# Fitting a helical minibinder to an RsiG-like domain

A surface that mixes charged and greasy side chains sets a binder two chemical tasks. It must cover the nonpolar patches, and it must offer a partner to each charge that it draws out of water. The site studied here, on an RsiG-like domain-containing protein from Actinomycetes, posed both: its helices carried arginines and acidic residues alongside leucine, methionine, valine and tyrosine.

Target sequence: MSPKPTPAGGAAVDALLEPTFLEDATAQPMAEVRRLRREAEQQEVNLSYTRRLLQGRLDIVRRELQRRAEHDGRSLVDLLPEILSEKGRGPAHGLGRHQTVQPHAPEEYESWVNGLTKGVDISAISDLTDAKLEKAARALAEAERDLSERRRGVQQVMDGLAAELGRRYRDGEADVAALLADEGRH

Starting binder, 69 residues: SVKQVLDGLLVEVLEAMAEAIKELKKEAEEAGTDEAYEAYVEAYQELPKGFNEFEDAVEAFLEELARLQ

Folding the sequences together gives this model.
């Protein structure tokens, strides 16, 4: 009855992860191989951002469950500095248009992560039952495992495209190289 | 030729980038710390951007050189 969440990155990532993707890419012209590598890079950045969001939410839920299990008497307010002390980054930082690739539409990834827990309000975590927290932790952990596996697949595709680019540059197959060959100097 | 030199540089940079990322991944897996993992993630995100900029600059330069013939 409940719809399954879409996989992180959706159809764009699914296309990169097709078993024949790298084989098909090695049959493409140089410009297409370069484009595909940059597409895979953009998707890896998007998945890395989404993974950070998932990990942050999962850490918050796990720390509250641990606090309850240990019966330490500390409130969530006392734990907030520990939770916030992790190195985390919000949406990608602009360093100038020449220096970074940023995730596309970061609000889209935030909405996707929020949907994994069906609107359970983690901002009011102290009011949630143990059962709701455990269910949220399970959903977030499953999504994190799936996303991490998909991210690793995209990284392997990036590596494969990089290897193909290196081979073509070494062999002199770049499209611009054909223009220089017409230069004809001896 | 100029093209052969620049293609060689692209190969060297591409291979150096891959090796650096591989070493940072190994260090993150061995250390298991958030700091080491964050260094790996940052390298995986930033080094390809730098390579892309270099690749684009090489392509633009070679196109301009061809035009001046």
């Amino acid at each position: 009855m409940s719809p399954k969440p879409t996989p992180a990155g959706g159809a764009a990532v699914d296309a990169l992860l097709e078993p024949t993707f790298l084989e098909d890419a090695t049959a493409q012209p140089m410009a297409e191989v370069r484009r595909l590598r940059r597409e895979a890079e953009q998707q890896e950045v998007n998945l890395s951002y989404t993974r950070r969001l998932l990990q942050g939410r999962l850490d918050i839920v796990r720390r509250e469950l641990q606090r309850r299990a240990e019966h330490d008497g500390r409130s969530l307010v006392d734990l907030l500095p520990e939770i916030l002390s992790e190195k985390g980054r919000g949406p990608a930082h602009g360093l100038g248009r020449h220096q970074t690739v940023q995730p596309h539409a970061p609000e889209e990834y935030e909405s996707w992560v929020n949907g994994l827990t069906k609107g359970v309000d983690i901002s009011a975590i102290s009011d949630l039952t143990d059962a709701k927290l455990e269910k949220a932790a399970r959903a977030l952990a499953e999504a994190e495992r799936d996303l991490s596996e998909r991210r690793r697949g995209v990284q392997q595709v990036m590596d494969g495209l990089a290897a193909e680019l290196g081979r073509r540059y070494r062999d002199g197959e770049a499209d611009v190289a054909a223009l220089l060959a017409d230069e004809g100097r001896h | 030729s100029v093209k052969q030199v620049l293609d060689g540089l692209l190969v060297e940079v591409l291979e150096a980038m891959a090796e650096a990322i591989k070493e940072l991944k190994k260090e993150a897996e061995e250390a298991g710390t958030d700091e080491a993992y964050e260094a790996y993630v940052e390298a995986y995100q930033e080094l390809p951007k730098g390579f892309n900029e270099f690749e684009d600059a090489v392509e633009a330069f070679l196109e301009e050189l061809a035009r001046l013939q």

All structures and binding effects described here were computed, and none was measured.

At the start, the binder's first helix laid Leu10, Val11 and Leu14 against the stretch of target from Ala162 to Arg170. Its second helix presented a more polar face to target residues including Arg34, Arg37, Arg38 and Glu41. Each design below made one edit to the best design so far.

## Design 1: glutamine in place of Glu55

Glutamine in place of Glu55 was compared with the starting binder, and the predicted advantage lay heavily with the starting binder. On the second helix, Glu55 had formed salt bridges with the target's Arg34 and Arg38 and a hydrogen bond with its Tyr169, while resting against Arg34 and Tyr169. The variant could not be placed on the target with confidence.

Glutamine has nearly the shape of glutamate but no charge, which suggested that the arginines needed an anion here. Glu55 was kept.

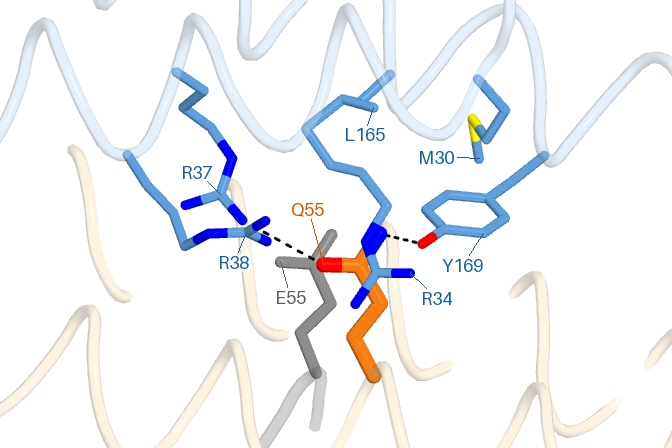
Glutamine (orange) in place of Glu55 (gray), with target residues in blue, among them Arg34, Arg38 and Tyr169. These views use one predicted model apiece and draw its polar contacts as dashes; the description keeps to bonds found in a majority of the models.

## Design 2: glutamate in place of Tyr37

In predicted binding, the variant with glutamate in place of Tyr37 was greatly improved. The tyrosine, on the second helix, had made no lasting contact with the target. The glutamate formed salt bridges with the target's Arg51 and Arg151, and one turn along the helix the binder's Tyr40 gained a hydrogen bond to the target's Gln155.

A carboxylate complements arginine in both charge and hydrogen bonding, so the edit probably turned an idle position into an anchor. This became the best design so far.

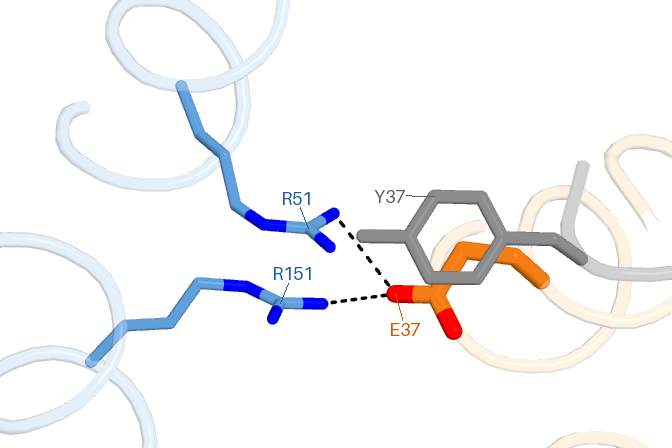
Glutamate in place of Tyr37, with the target's Arg51 and Arg151.

## Design 3: proline in place of Glu46

With proline in place of Glu46, the binder was expected to hold the target far less strongly. Glu46, in the second helix, had leaned on the target's loop residue Thr100 and hydrogen-bonded to it. Proline found no regular partner, and the binder shifted on the target.

Proline also lacks the backbone amide hydrogen that a helix relies on. The lost contact and a distorted helix were both plausible causes, and this edit could not separate them. It was discarded.

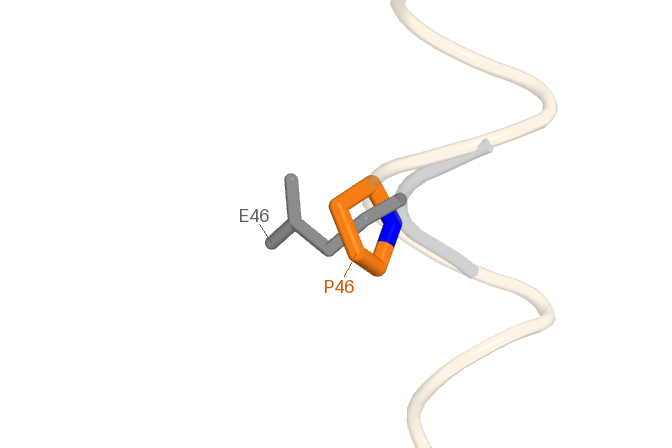
Proline in place of Glu46, with the earlier binder superimposed on the new pose and no target residue near enough to draw.

## Design 4: threonine in place of Ala16

Here threonine in place of Ala16 kept predicted binding about steady. Neither side chain engaged the target from this position on the first helix. Elsewhere, a salt bridge appeared between the binder's Glu38 and the target's Arg52, but it brought no evident benefit. Ala16 stayed.

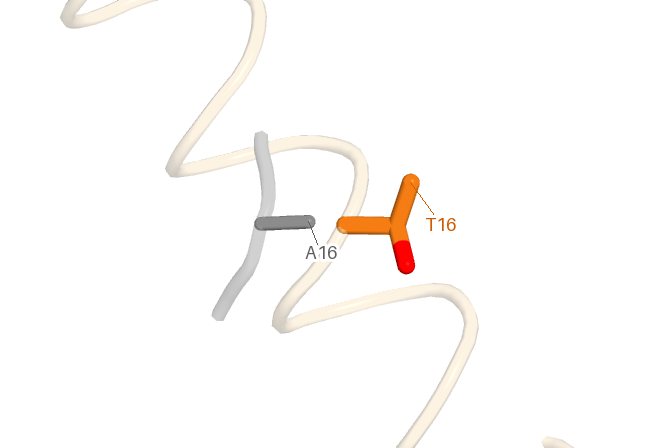
Threonine in place of Ala16, with no target residue close enough to show.

## Design 5: glutamate in place of Gln4

Glutamate in place of Gln4, set against the best design so far, gave roughly a tie in predicted binding. The position lay near the start of the first helix, where neither residue made a persistent contact with the target. Added negative charge apparently did little without a partner, and the edit was not carried forward.

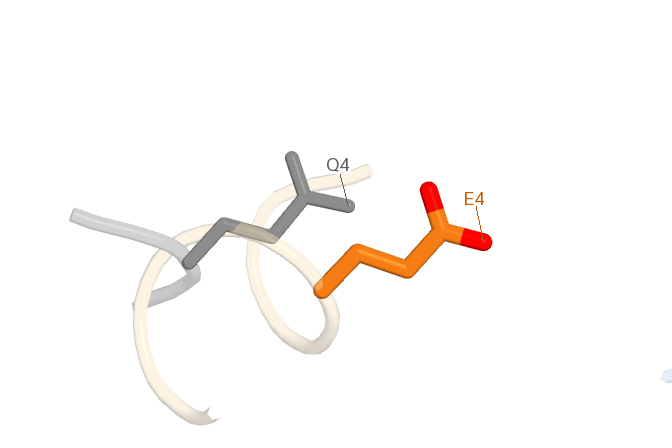
Glutamate in place of Gln4, with no target residue within drawing range.

## Design 6: aspartate in place of Glu55

Modelled binding was severely impaired in the variant with aspartate in place of Glu55. Whereas glutamate had joined the target's Arg34, Arg38 and Tyr169 in one network, the variant yielded no reliable bound arrangement.

Aspartate keeps the charge but is shorter by a methylene group. Taken with the glutamine result, this implied that the position required both a negative charge and the reach to deliver it. Glu55 remained.

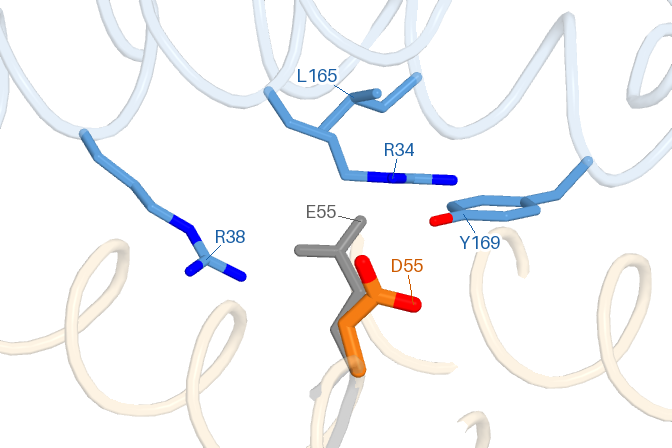
Aspartate in place of Glu55, superimposed on the earlier pose beside the target's Arg34, Arg38, Leu165 and Tyr169.

## Design 7: glutamine in place of Glu37

Once edited to carry glutamine in place of Glu37, the binder was predicted to bind much more weakly. The salt bridges to the target's Arg51 and Arg151 disappeared, the glutamine made no stable contact of its own, and the binder settled in a different pose.

Neither tyrosine nor glutamine had engaged these arginines, although both can form hydrogen bonds. Charge was therefore the likely source of the benefit from Glu37, which was retained.

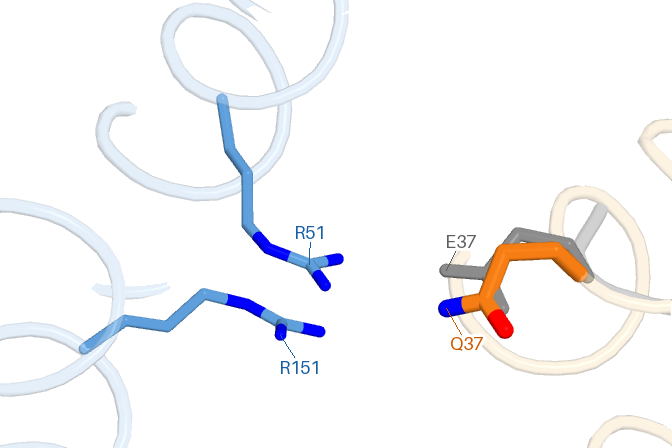
Glutamine in place of Glu37, with the target's Arg51 and Arg151 and the earlier binder overlaid on the new pose.

## Design 8: asparagine in place of Asp34

Asparagine in place of the binder's Asp34 left computed binding much as it was. Early in the second helix, the aspartate had had no consistent partner, while the asparagine rested against the target's Arg89. That contact seemed to be worth little, and Asp34 was kept.

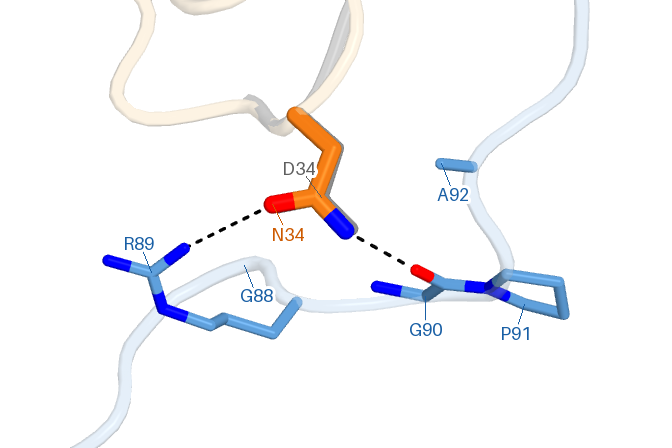
Asparagine in place of Asp34, near target residues Gly88 to Ala92, with the earlier binder overlaid on the new pose.

## Design 9: phenylalanine in place of Glu15

Between phenylalanine in place of Glu15 and the best design so far, the prediction strongly favored the latter. From the first helix, Glu15 had formed a salt bridge with the target's Arg170. The phenylalanine lay against the target's Gly166 instead, and the binder's Gln45 lost its contact with the target's Val45.

An aromatic ring can cover the flat patch that a glycine leaves on a helix, but here that was probably a poor exchange for an ion pair. The edit was dropped.

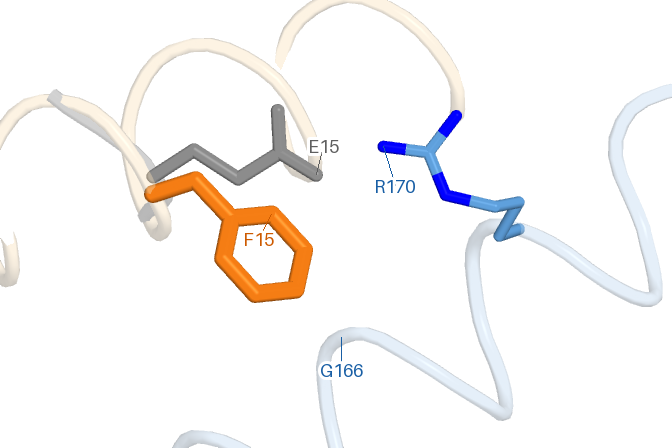
Phenylalanine in place of Glu15, with the target's Gly166 and Arg170 and the earlier binder superimposed on the new pose.

## Design 10: arginine in place of Tyr44

As to binding, the variant with arginine in place of Tyr44 was predicted to be improved. The tyrosine, on the second helix, had nestled against the target's Gln155 and Met158 and hydrogen-bonded to its Asp159. Arginine kept the contact with Gln155, gave up Met158 and formed a salt bridge with Asp159.

Arginine's long stem can pack while its charged tip meets a carboxylate, and that pairing appeared to outweigh the lost methionine contact. The variant, carrying Glu37 and Arg44, became the best design so far.

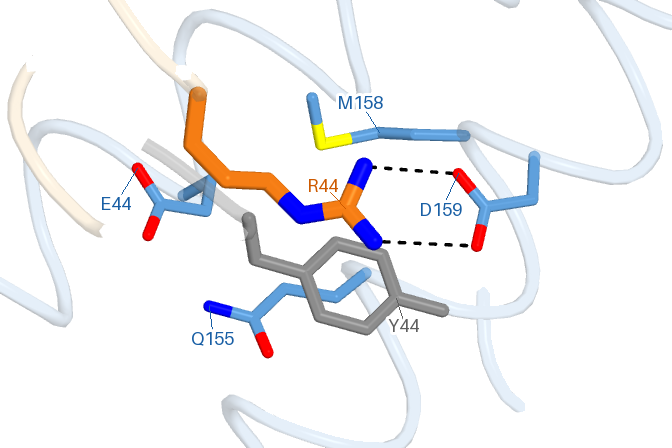
Arginine in place of Tyr44, with the target's Glu44, Gln155, Met158 and Asp159.

## Design 11: glutamine in place of Glu55, alongside Arg44

Given glutamine in place of Glu55, this newer binder was expected to bind far less strongly. Glu55 had still bridged the target's Arg34 and Arg38 and hydrogen-bonded to its Tyr169, and with the amide no trustworthy pose emerged. The salt bridges acquired elsewhere on the helix evidently could not compensate, so Glu55 stayed.

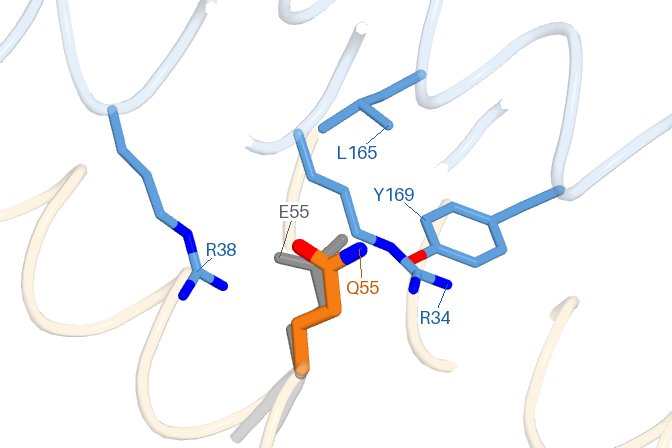
Glutamine in place of Glu55, overlaid on the earlier pose with the target's Arg34, Arg38, Leu165 and Tyr169.

## Design 12: asparagine in place of Asp34, alongside Arg44

In this setting, asparagine in place of Asp34 held predicted binding about level. The aspartate had only grazed the target's His93, and the asparagine again lay against the target's Arg89. The charge at this binder position seemed dispensable, but removing it offered no gain, and the edit was set aside.

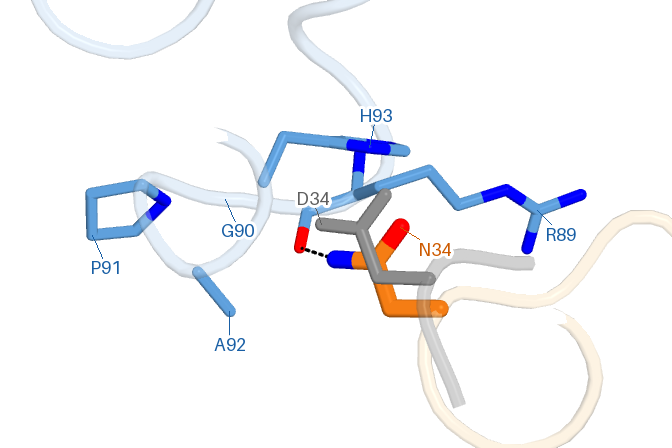
Asparagine in place of Asp34, beside target residues Arg89 to His93.

## Design 13: threonine in place of Ala16, alongside Arg44

Threonine in place of Ala16 and the best design so far came out about even in modelled binding. Once more, neither residue kept contact with the target. Threonine generally suits a helix less well than alanine, but no such cost was apparent. Ala16 was retained.

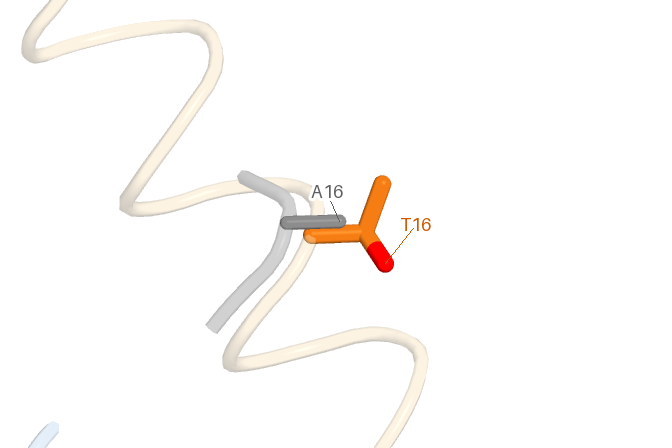
Threonine in place of Ala16, with no target residue near enough to appear.

## Design 14: aspartate in place of Glu59

The variant with aspartate in place of Glu59 was essentially unchanged in predicted binding. Both acids formed a salt bridge from the second helix to the target's Arg34. The shortening that had been so costly at Glu55, one turn away, was tolerated here, perhaps because a lone flexible arginine is easier to reach than a cluster of partners. The edit was not adopted.

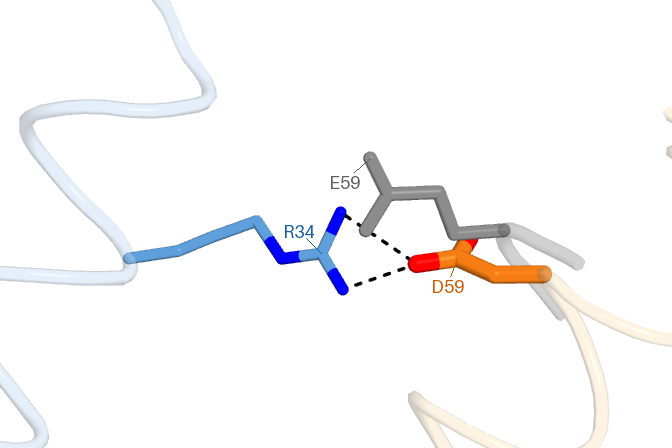
Aspartate in place of Glu59, with the target's Arg34.

## Design 15: isoleucine in place of Ala20

With isoleucine in place of Ala20, the binder was predicted to bind about as strongly as before. Neither residue made sustained contact with the target from this position on the first helix, so the extra nonpolar bulk presumably added nothing to the interface. Ala20 remained.

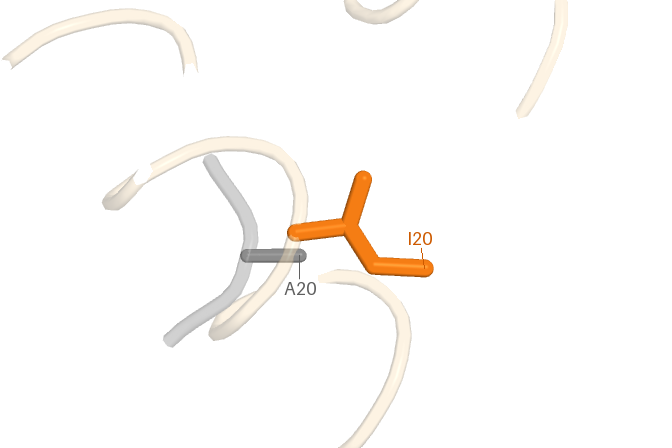
Isoleucine in place of Ala20, with no target residue close enough to draw.

## Design 16: isoleucine in place of Met17

Here isoleucine in place of Met17 kept computed binding roughly steady. The methionine, on the first helix, had merely brushed the target's Arg37, and isoleucine lost that touch. So faint a contact probably contributed little. Met17 was left in place.

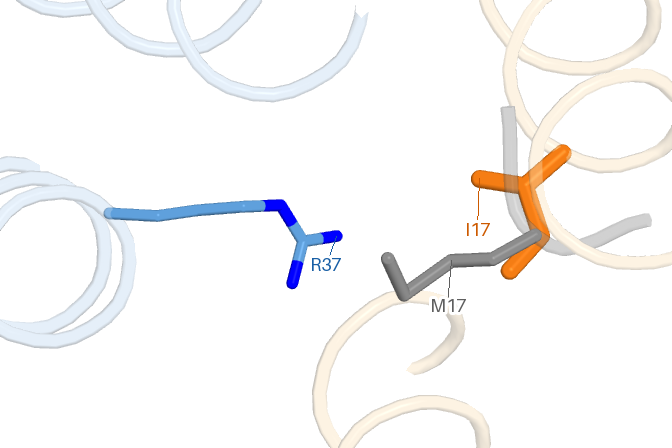
Isoleucine in place of Met17, with the target's Arg37.

## The resulting binder

The best design overall was design 10, with glutamate in place of Tyr37 and arginine in place of Tyr44. It was predicted to bind far better than the starting binder, and its interface was modelled with confidence.

Final sequence: SVKQVLDGLLVEVLEAMAEAIKELKKEAEEAGTDEAEEAYVEARQELPKGFNEFEDAVEAFLEELARLQ

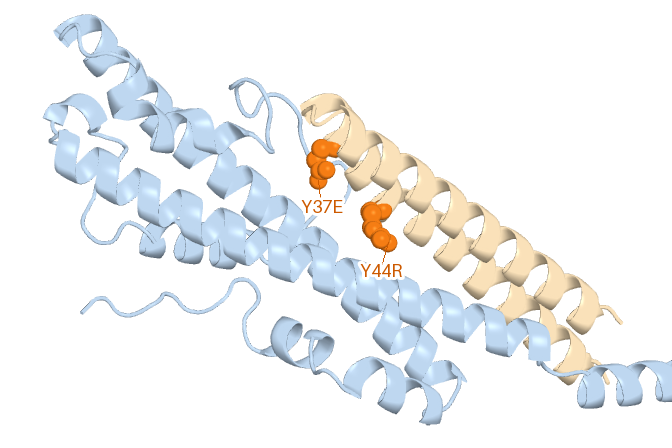
The whole final complex, with the target in pale blue, the binder in pale orange, and the binder's Glu37 and Arg44 as orange spheres.

## What this target wanted from a binder

The predictions favored charges placed within reach of specific partners. On the binder's second helix, position 55 needed glutamate, apparently for both charge and length, to meet the target's Arg34, Arg38 and Tyr169. Position 37 favored glutamate facing the target's Arg51 and Arg151, and position 44 favored arginine over tyrosine opposite the target's Asp159. Position 59 accepted either acid. On the first helix, position 15 favored glutamate paired with the target's Arg170.

The binder's Leu10, Val11 and Leu14 supplied nonpolar packing around the target's Leu165 and Tyr169, while the binder's Gln45, Asn52 and Asp56 added polar contacts. None of these was edited, so their preferences remained untested.

The predictions argued against neutralizing Glu37 or Glu55, shortening Glu55, trading Glu15 for phenylalanine, or putting proline in place of Glu46 within the second helix. The edits tried at binder positions 4, 16, 17, 20 and 34, which had little or no hold on the target, made no appreciable difference. The predicted gains came where a new side chain met an opposite charge on the target.